The target was the Transposase IS116/IS110/IS902 C-terminal domain-containing protein from Bacteroides gallinaceum: MVTQLSKEVRYKKNMELIRSIPGIGLITGITFLVEIEDITRFQSNDKFAGFIGIIPCCHSSGEKDNKGEMTPRGQVNMKAALIESSWIAARVDPVLTLSFNKYCRRMESNKAIIRIARKLSNRIYFVLTKQTKYVCGVVQ

The starting antibody Fv, numbered sequentially along each chain, was: VH: QVQLQESGPGLVKPSETLSLTCAVSGYSSSSAYIWGWIRQPPGKGLEWIGSISYSGSTNYNPSLKSRVTISVDTSKNQFSLKLSSVTAADTAVYYCAGANILTPYFDNWGQGTLVTVSS VL: QSVLTQPPSVSAAPGQKVTISCSGSSSNIGRGPLSWYQQLPGTAPKRLIYDASRRSSGIPDRFSGSKSGTSATLGITGLQTGDEADYYCGTLDGAFEWVFGGGTKLEIK

Every structure and effect reported here came from a computer prediction of the interface, not from measurement.

The first variant, light D51Q, replaced a CDR-L2 aspartate that hydrogen-bonded to the backbone and side chain of target Ser109 but lay near the like-charged Glu108. For this variant, the interface was predicted to bind worse. No reliable pose emerged, although the short aspartate's hydrogen bonds may have outweighed any repulsion. The starting design remained the parent sequence.

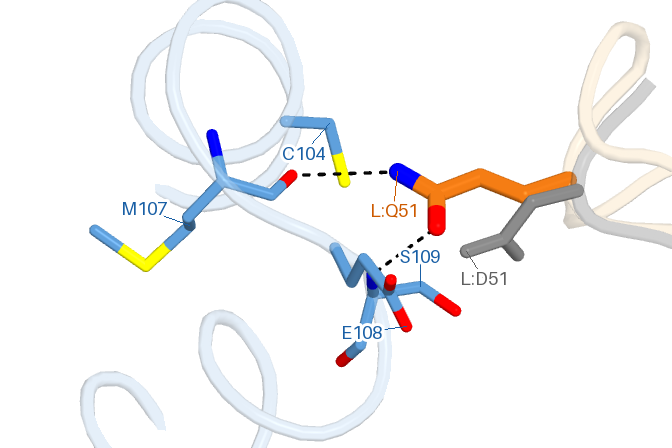
Light D51Q near target Glu108 and Ser109, with the old side chain gray, the new one orange and target residues blue. Throughout, dashed lines are the polar contacts of just the one model drawn; a bond that most other predictions lack is treated as absent in the text.

Light F96W enlarged a CDR-L3 ring that rested against target Glu84 and Trp87. Our model suggested that it enhanced recognition of the target. Tryptophan kept both contacts and also reached target Ile88, probably burying more nonpolar surface in this setting. The replacement entered the parent sequence.

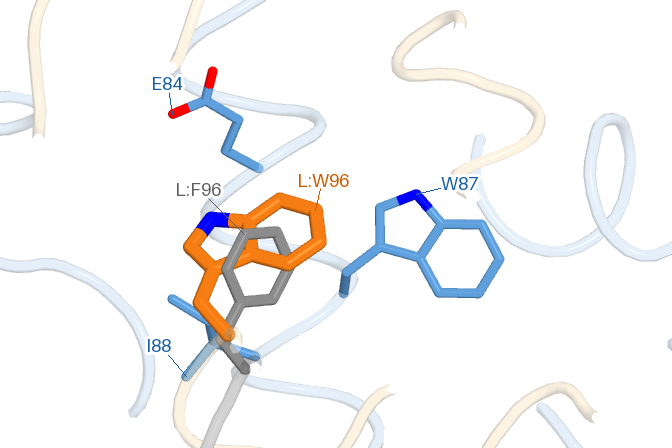
Light F96W with target Glu84, Trp87 and Ile88.

Next came heavy Y54E + light R31K + light R54S. Heavy Tyr54 in CDR-H2 covered target Val76, Asn77 and Ala80, light Arg31 in CDR-L1 lay against target Arg91 and bonded to its backbone, and light Arg54 in CDR-L2 formed a salt bridge with target Glu108. As a result of these replacements, predicted affinity decreased sharply. The glutamate and lysine only grazed the target, and the serine made no lasting contact. New contacts from heavy Ala32 and Ser57 did not compensate. Trading a ring for a charge on a largely nonpolar patch was a plausible cause, though not an isolated one. The variant was dropped.

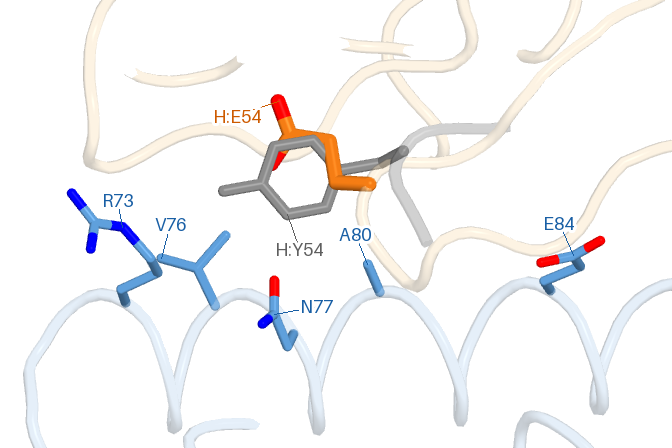
Heavy Y54E with target Val76, Asn77 and Ala80.

Heavy A32I + light L92W altered a CDR-H1 alanine that just brushed target Ala80 and a CDR-L3 leucine with a backbone hydrogen bond to target Arg91. The pair was expected to improve binding. Heavy Ile32 nestled against target Val76, Lys79 and Ala80, and light Trp92 against target Trp87 and Arg91. Heavy Leu102 also reached target Asn110, and light Ser27 gained a backbone bond to target Arg91. Either larger side chain, or both, may have helped by filling empty space, and both joined the parent sequence.

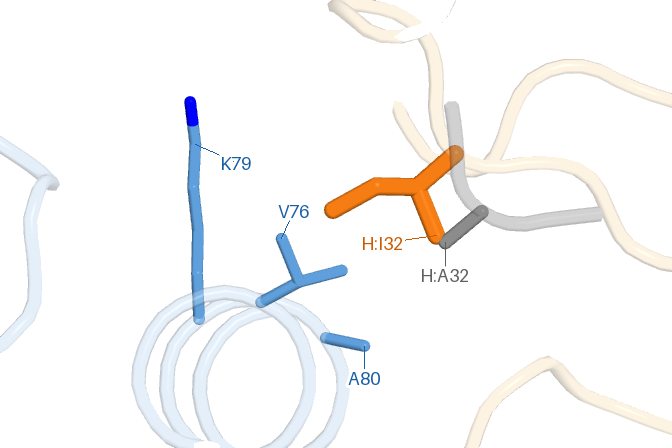
Heavy A32I with target Val76, Lys79 and Ala80.

Light R31Q + G32D + G94E changed the surroundings of target Arg91, which light Arg31 held and the two glycines, in CDR-L1 and CDR-L3, scarcely met. The computed verdict was a large loss. Without a dependable pose, contacts could not explain it. Acidic residues might seem to suit an arginine, but glycines often allow tight turns that other residues strain. The parent sequence stayed.

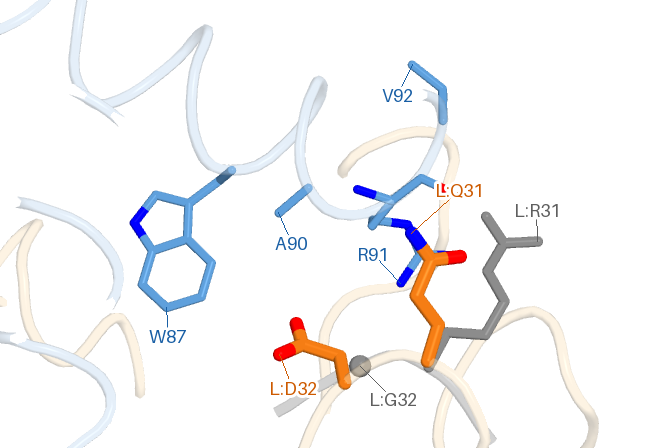
Light R31Q + G32D laid onto the parent's pose, with target Trp87, Ala90, Arg91 and Val92.

In heavy T103G + heavy P104W + light R31I, the outgoing CDR-H3 threonine and proline touched target Asn110 and Trp87, respectively, and the arginine touched target Arg91. In terms of predicted binding, the variant was far inferior to the parent sequence and was discarded. It could not be placed on the target with confidence. Adding a flexible glycine while exchanging a rigid proline for a bulky ring may have disturbed the loop's shape.

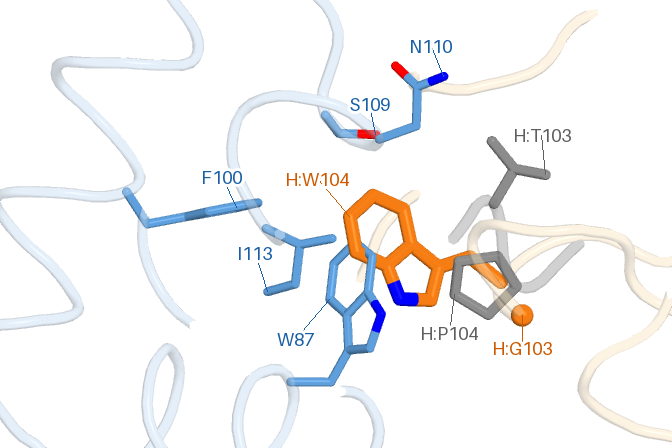
Heavy T103G + P104W laid onto the parent's pose, with target Trp87, Asn110 and Ile113.

Light R31D alone reversed the charge of the residue bonded to the backbone of target Arg91. For this variant, the modelled interface bound about the same, and the parent sequence was kept. The aspartate met target Thr97 instead. Light Trp92 and Trp96 gained hydrogen bonds, while heavy Leu102 and Thr103 left target Asn110. Light Arg31 thus seemed dispensable, which pointed to its companion replacements in the earlier losses.

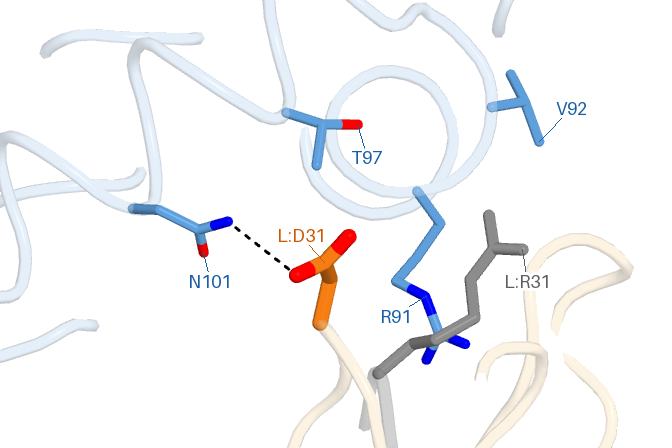
Light R31D with target Arg91 and Thr97.

Heavy S57A + I101A + Y105F trimmed three side chains. In CDR-H3, Ile101 pressed against target Ala80, Ile83 and Glu84 and Tyr105 skimmed target Ser109, while Ser57 in CDR-H2 skimmed target Ile27. Our model suggested that the combination greatly hindered recognition. Heavy Ala101 preserved a backbone hydrogen bond to target Trp87 but none of the packing, heavy Phe105 had no stable contact, and heavy Ile32 lost target Val76. A cavity left at heavy position 101 was the likeliest explanation. Nothing was carried forward.

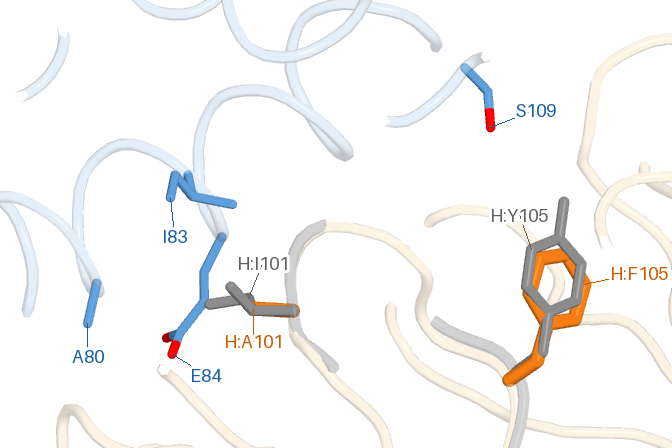
Heavy I101A + Y105F with target Ala80, Ile83, Glu84 and Ser109.

Heavy S55N + light D51G replaced a CDR-H2 serine at the fringe of target Ile27 and Glu84, along with the aspartate bonded to target Ser109. As a result, computed affinity decreased, and the variant was set aside. The asparagine hardly reached target Ile27, the glycine lost hold of the target, and heavy Ile32 slipped off target Lys79. Together with light D51Q, this suggested that the bonds to Ser109 mattered.

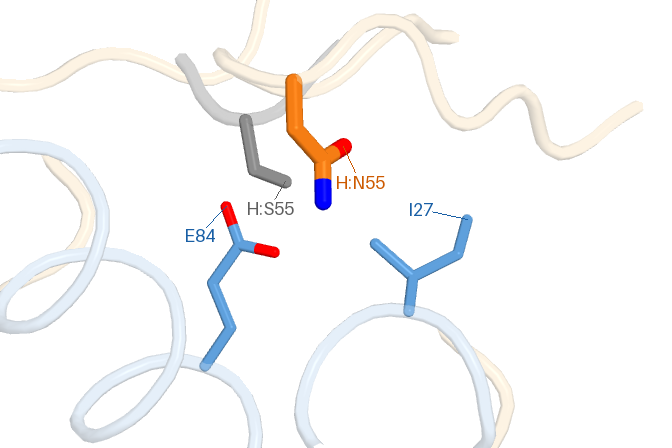
Heavy S55N with target Ile27 and Glu84.

Heavy S57M + light R54Y exchanged the serine bordering target Ile27 and the arginine paired with target Glu108. It was expected to leave binding about as it was. Methionine settled against Ile27, and light Tyr54 and Tyr50 both leaned on Glu108. Either the added packing offset the missing salt bridge or the bridge contributed little. The parent sequence was unchanged.

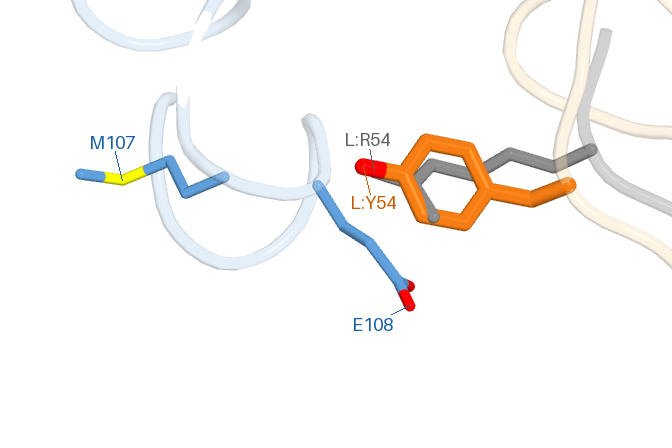
Light R54Y with target Met107 and Glu108.

Light S27G removed the side chain of a CDR-L1 serine that had a backbone hydrogen bond to target Arg91. The predicted verdict was neutral. Glycine made only glancing contact with Arg91, so that bond was probably worth little. The replacement was not adopted.

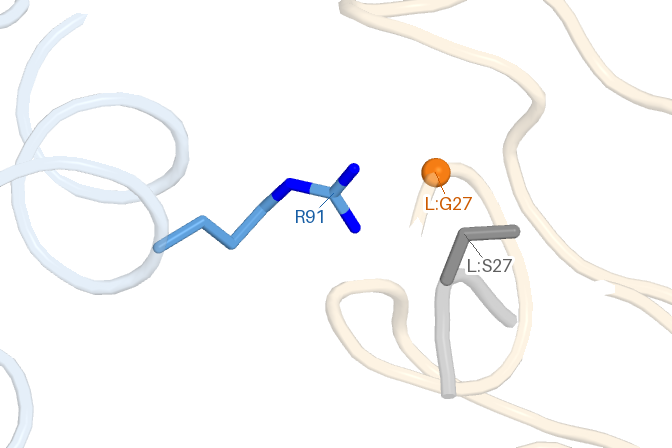
Light S27G with target Arg91.

Heavy S55L put a nonpolar side chain where serine lightly touched target Ile27 and Glu84. In modelled binding, the variant was on par with the parent sequence, which was retained. Leucine fitted against target Ile27, Asn77 and Ala81, but hydrogen bonds from heavy Ser53 to target Glu84 and from light Arg31 to target Arg91 disappeared. The gains and losses may have cancelled.

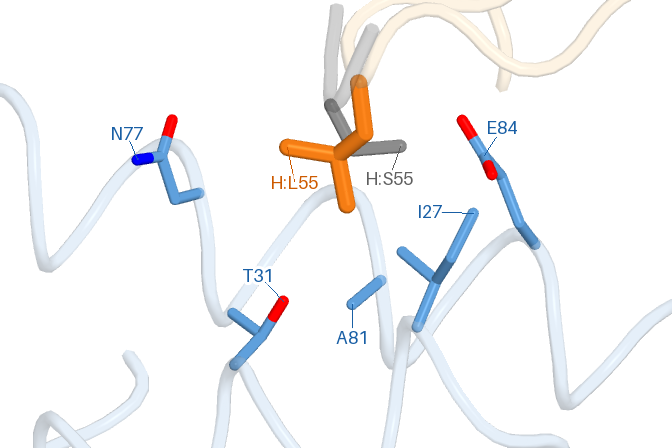
Heavy S55L with target Ile27, Asn77, Ala81 and Glu84.

Heavy I101W + light S27D replaced the isoleucine seated on target Ala80, Ile83 and Glu84 and the serine bonded to target Arg91. For this variant, the interface was predicted to bind far worse. Both positions kept their backbone hydrogen bonds, but the tryptophan lacked the Glu84 contact, heavy Ile32 lost target Val76, and heavy Leu102 lost target Asn110. The ring was probably too bulky and displaced its neighbors, though the aspartate may have contributed. Neither replacement was kept.

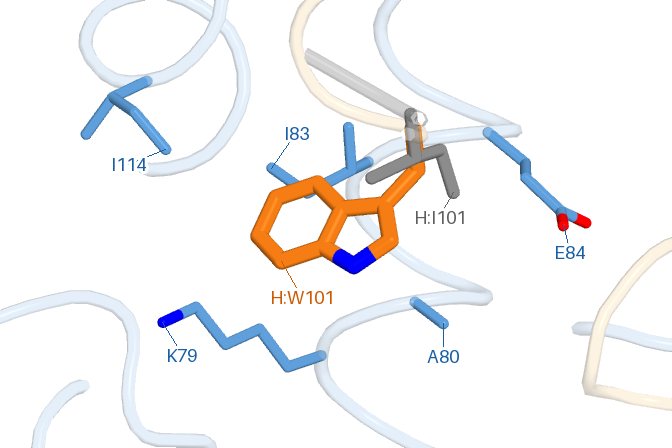
Heavy I101W with target Ala80, Ile83 and Glu84.

Light A95V enlarged a CDR-L3 alanine in faint contact with target Ile88. Our model suggested that it had little effect on recognition. Valine lay against target Ile88 and Arg91, but perhaps buried too little extra surface to matter. The parent sequence kept alanine.

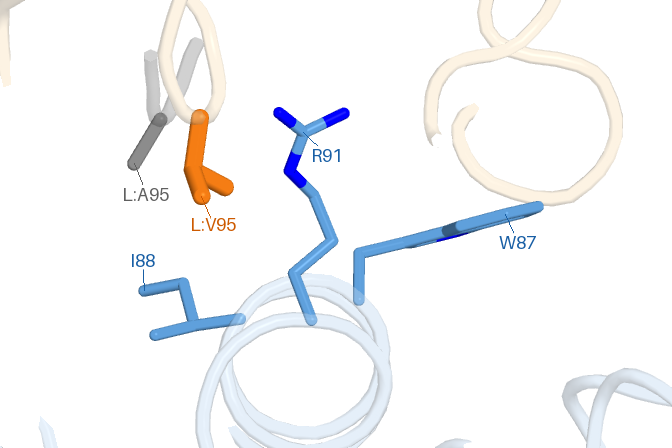
Light A95V with target Trp87, Ile88 and Arg91.

Heavy S57I + light P33L + light W96F changed the serine beside target Ile27, a CDR-L1 proline with no persistent contact in the parent, and the tryptophan on target Glu84, Trp87 and Ile88. As a result, predicted affinity increased. Heavy Ile57 packed against Ile27, light Leu33 made no stable contact, and the restored light Phe96 now reached Ile88 as tryptophan had. Heavy Tyr54 and Ser55 gained backbone bonds to target Glu84, and light Ala95 met target Arg91, which lost its bonds to light Ser27 and Arg31. A better-seated CDR-H2 was a plausible reason, but no single replacement could be credited. All three were carried forward.

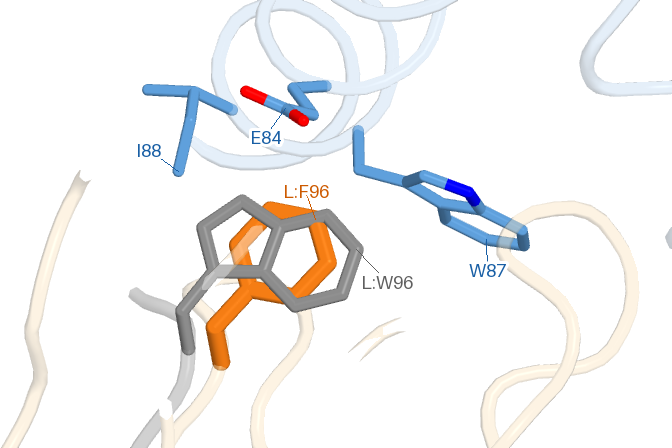
Light W96F with target Glu84, Trp87 and Ile88.

That variant was the best overall and was predicted to bind far better than the starting design. Its net replacements were heavy A32I + S57I and light P33L + L92W, giving: VH: QVQLQESGPGLVKPSETLSLTCAVSGYSSSSIYIWGWIRQPPGKGLEWIGSISYSGITNYNPSLKSRVTISVDTSKNQFSLKLSSVTAADTAVYYCAGANILTPYFDNWGQGTLVTVSS VL: QSVLTQPPSVSAAPGQKVTISCSGSSSNIGRGLLSWYQQLPGTAPKRLIYDASRRSSGIPDRFSGSKSGTSATLGITGLQTGDEADYYCGTWDGAFEWVFGGGTKLEIK

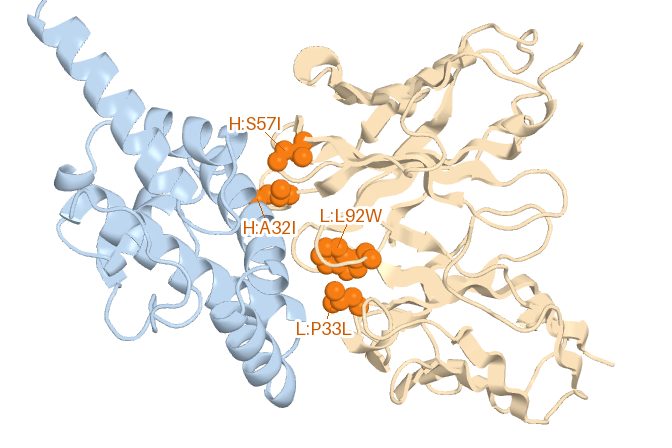
The final complex, with the target pale blue, the binder pale orange and side chains that differ from the start as orange spheres.

For this target, the predictions favored well-fitted nonpolar side chains along the helical surface from Val76 to Arg91. On the heavy chain, that meant isoleucine at 32 and 101 and tyrosine at 54 around target Ala80, with Ile57 reaching target Ile27 and Leu102 reaching target Ile83 and Ile114. Aromatic rings at light 92 and 96 joined heavy Pro104 around target Trp87. The favored polar contacts ran from heavy Ser53 and Ser55 to target Glu84 and from light Asp51 to target Ser109, with a large side chain at light 54 against target Glu108.

The predictions disfavored replacing light Asp51. They also went against variants that shrank or enlarged heavy Ile101, put a charge at heavy 54, replaced heavy Thr103 and Pro104, or made light Gly32 and Gly94 acidic, although those replacements were only seen in combinations. Light 27, 31 and 95 and heavy 55 each tolerated a single replacement without benefit, so extra contact alone did not ensure better predicted binding.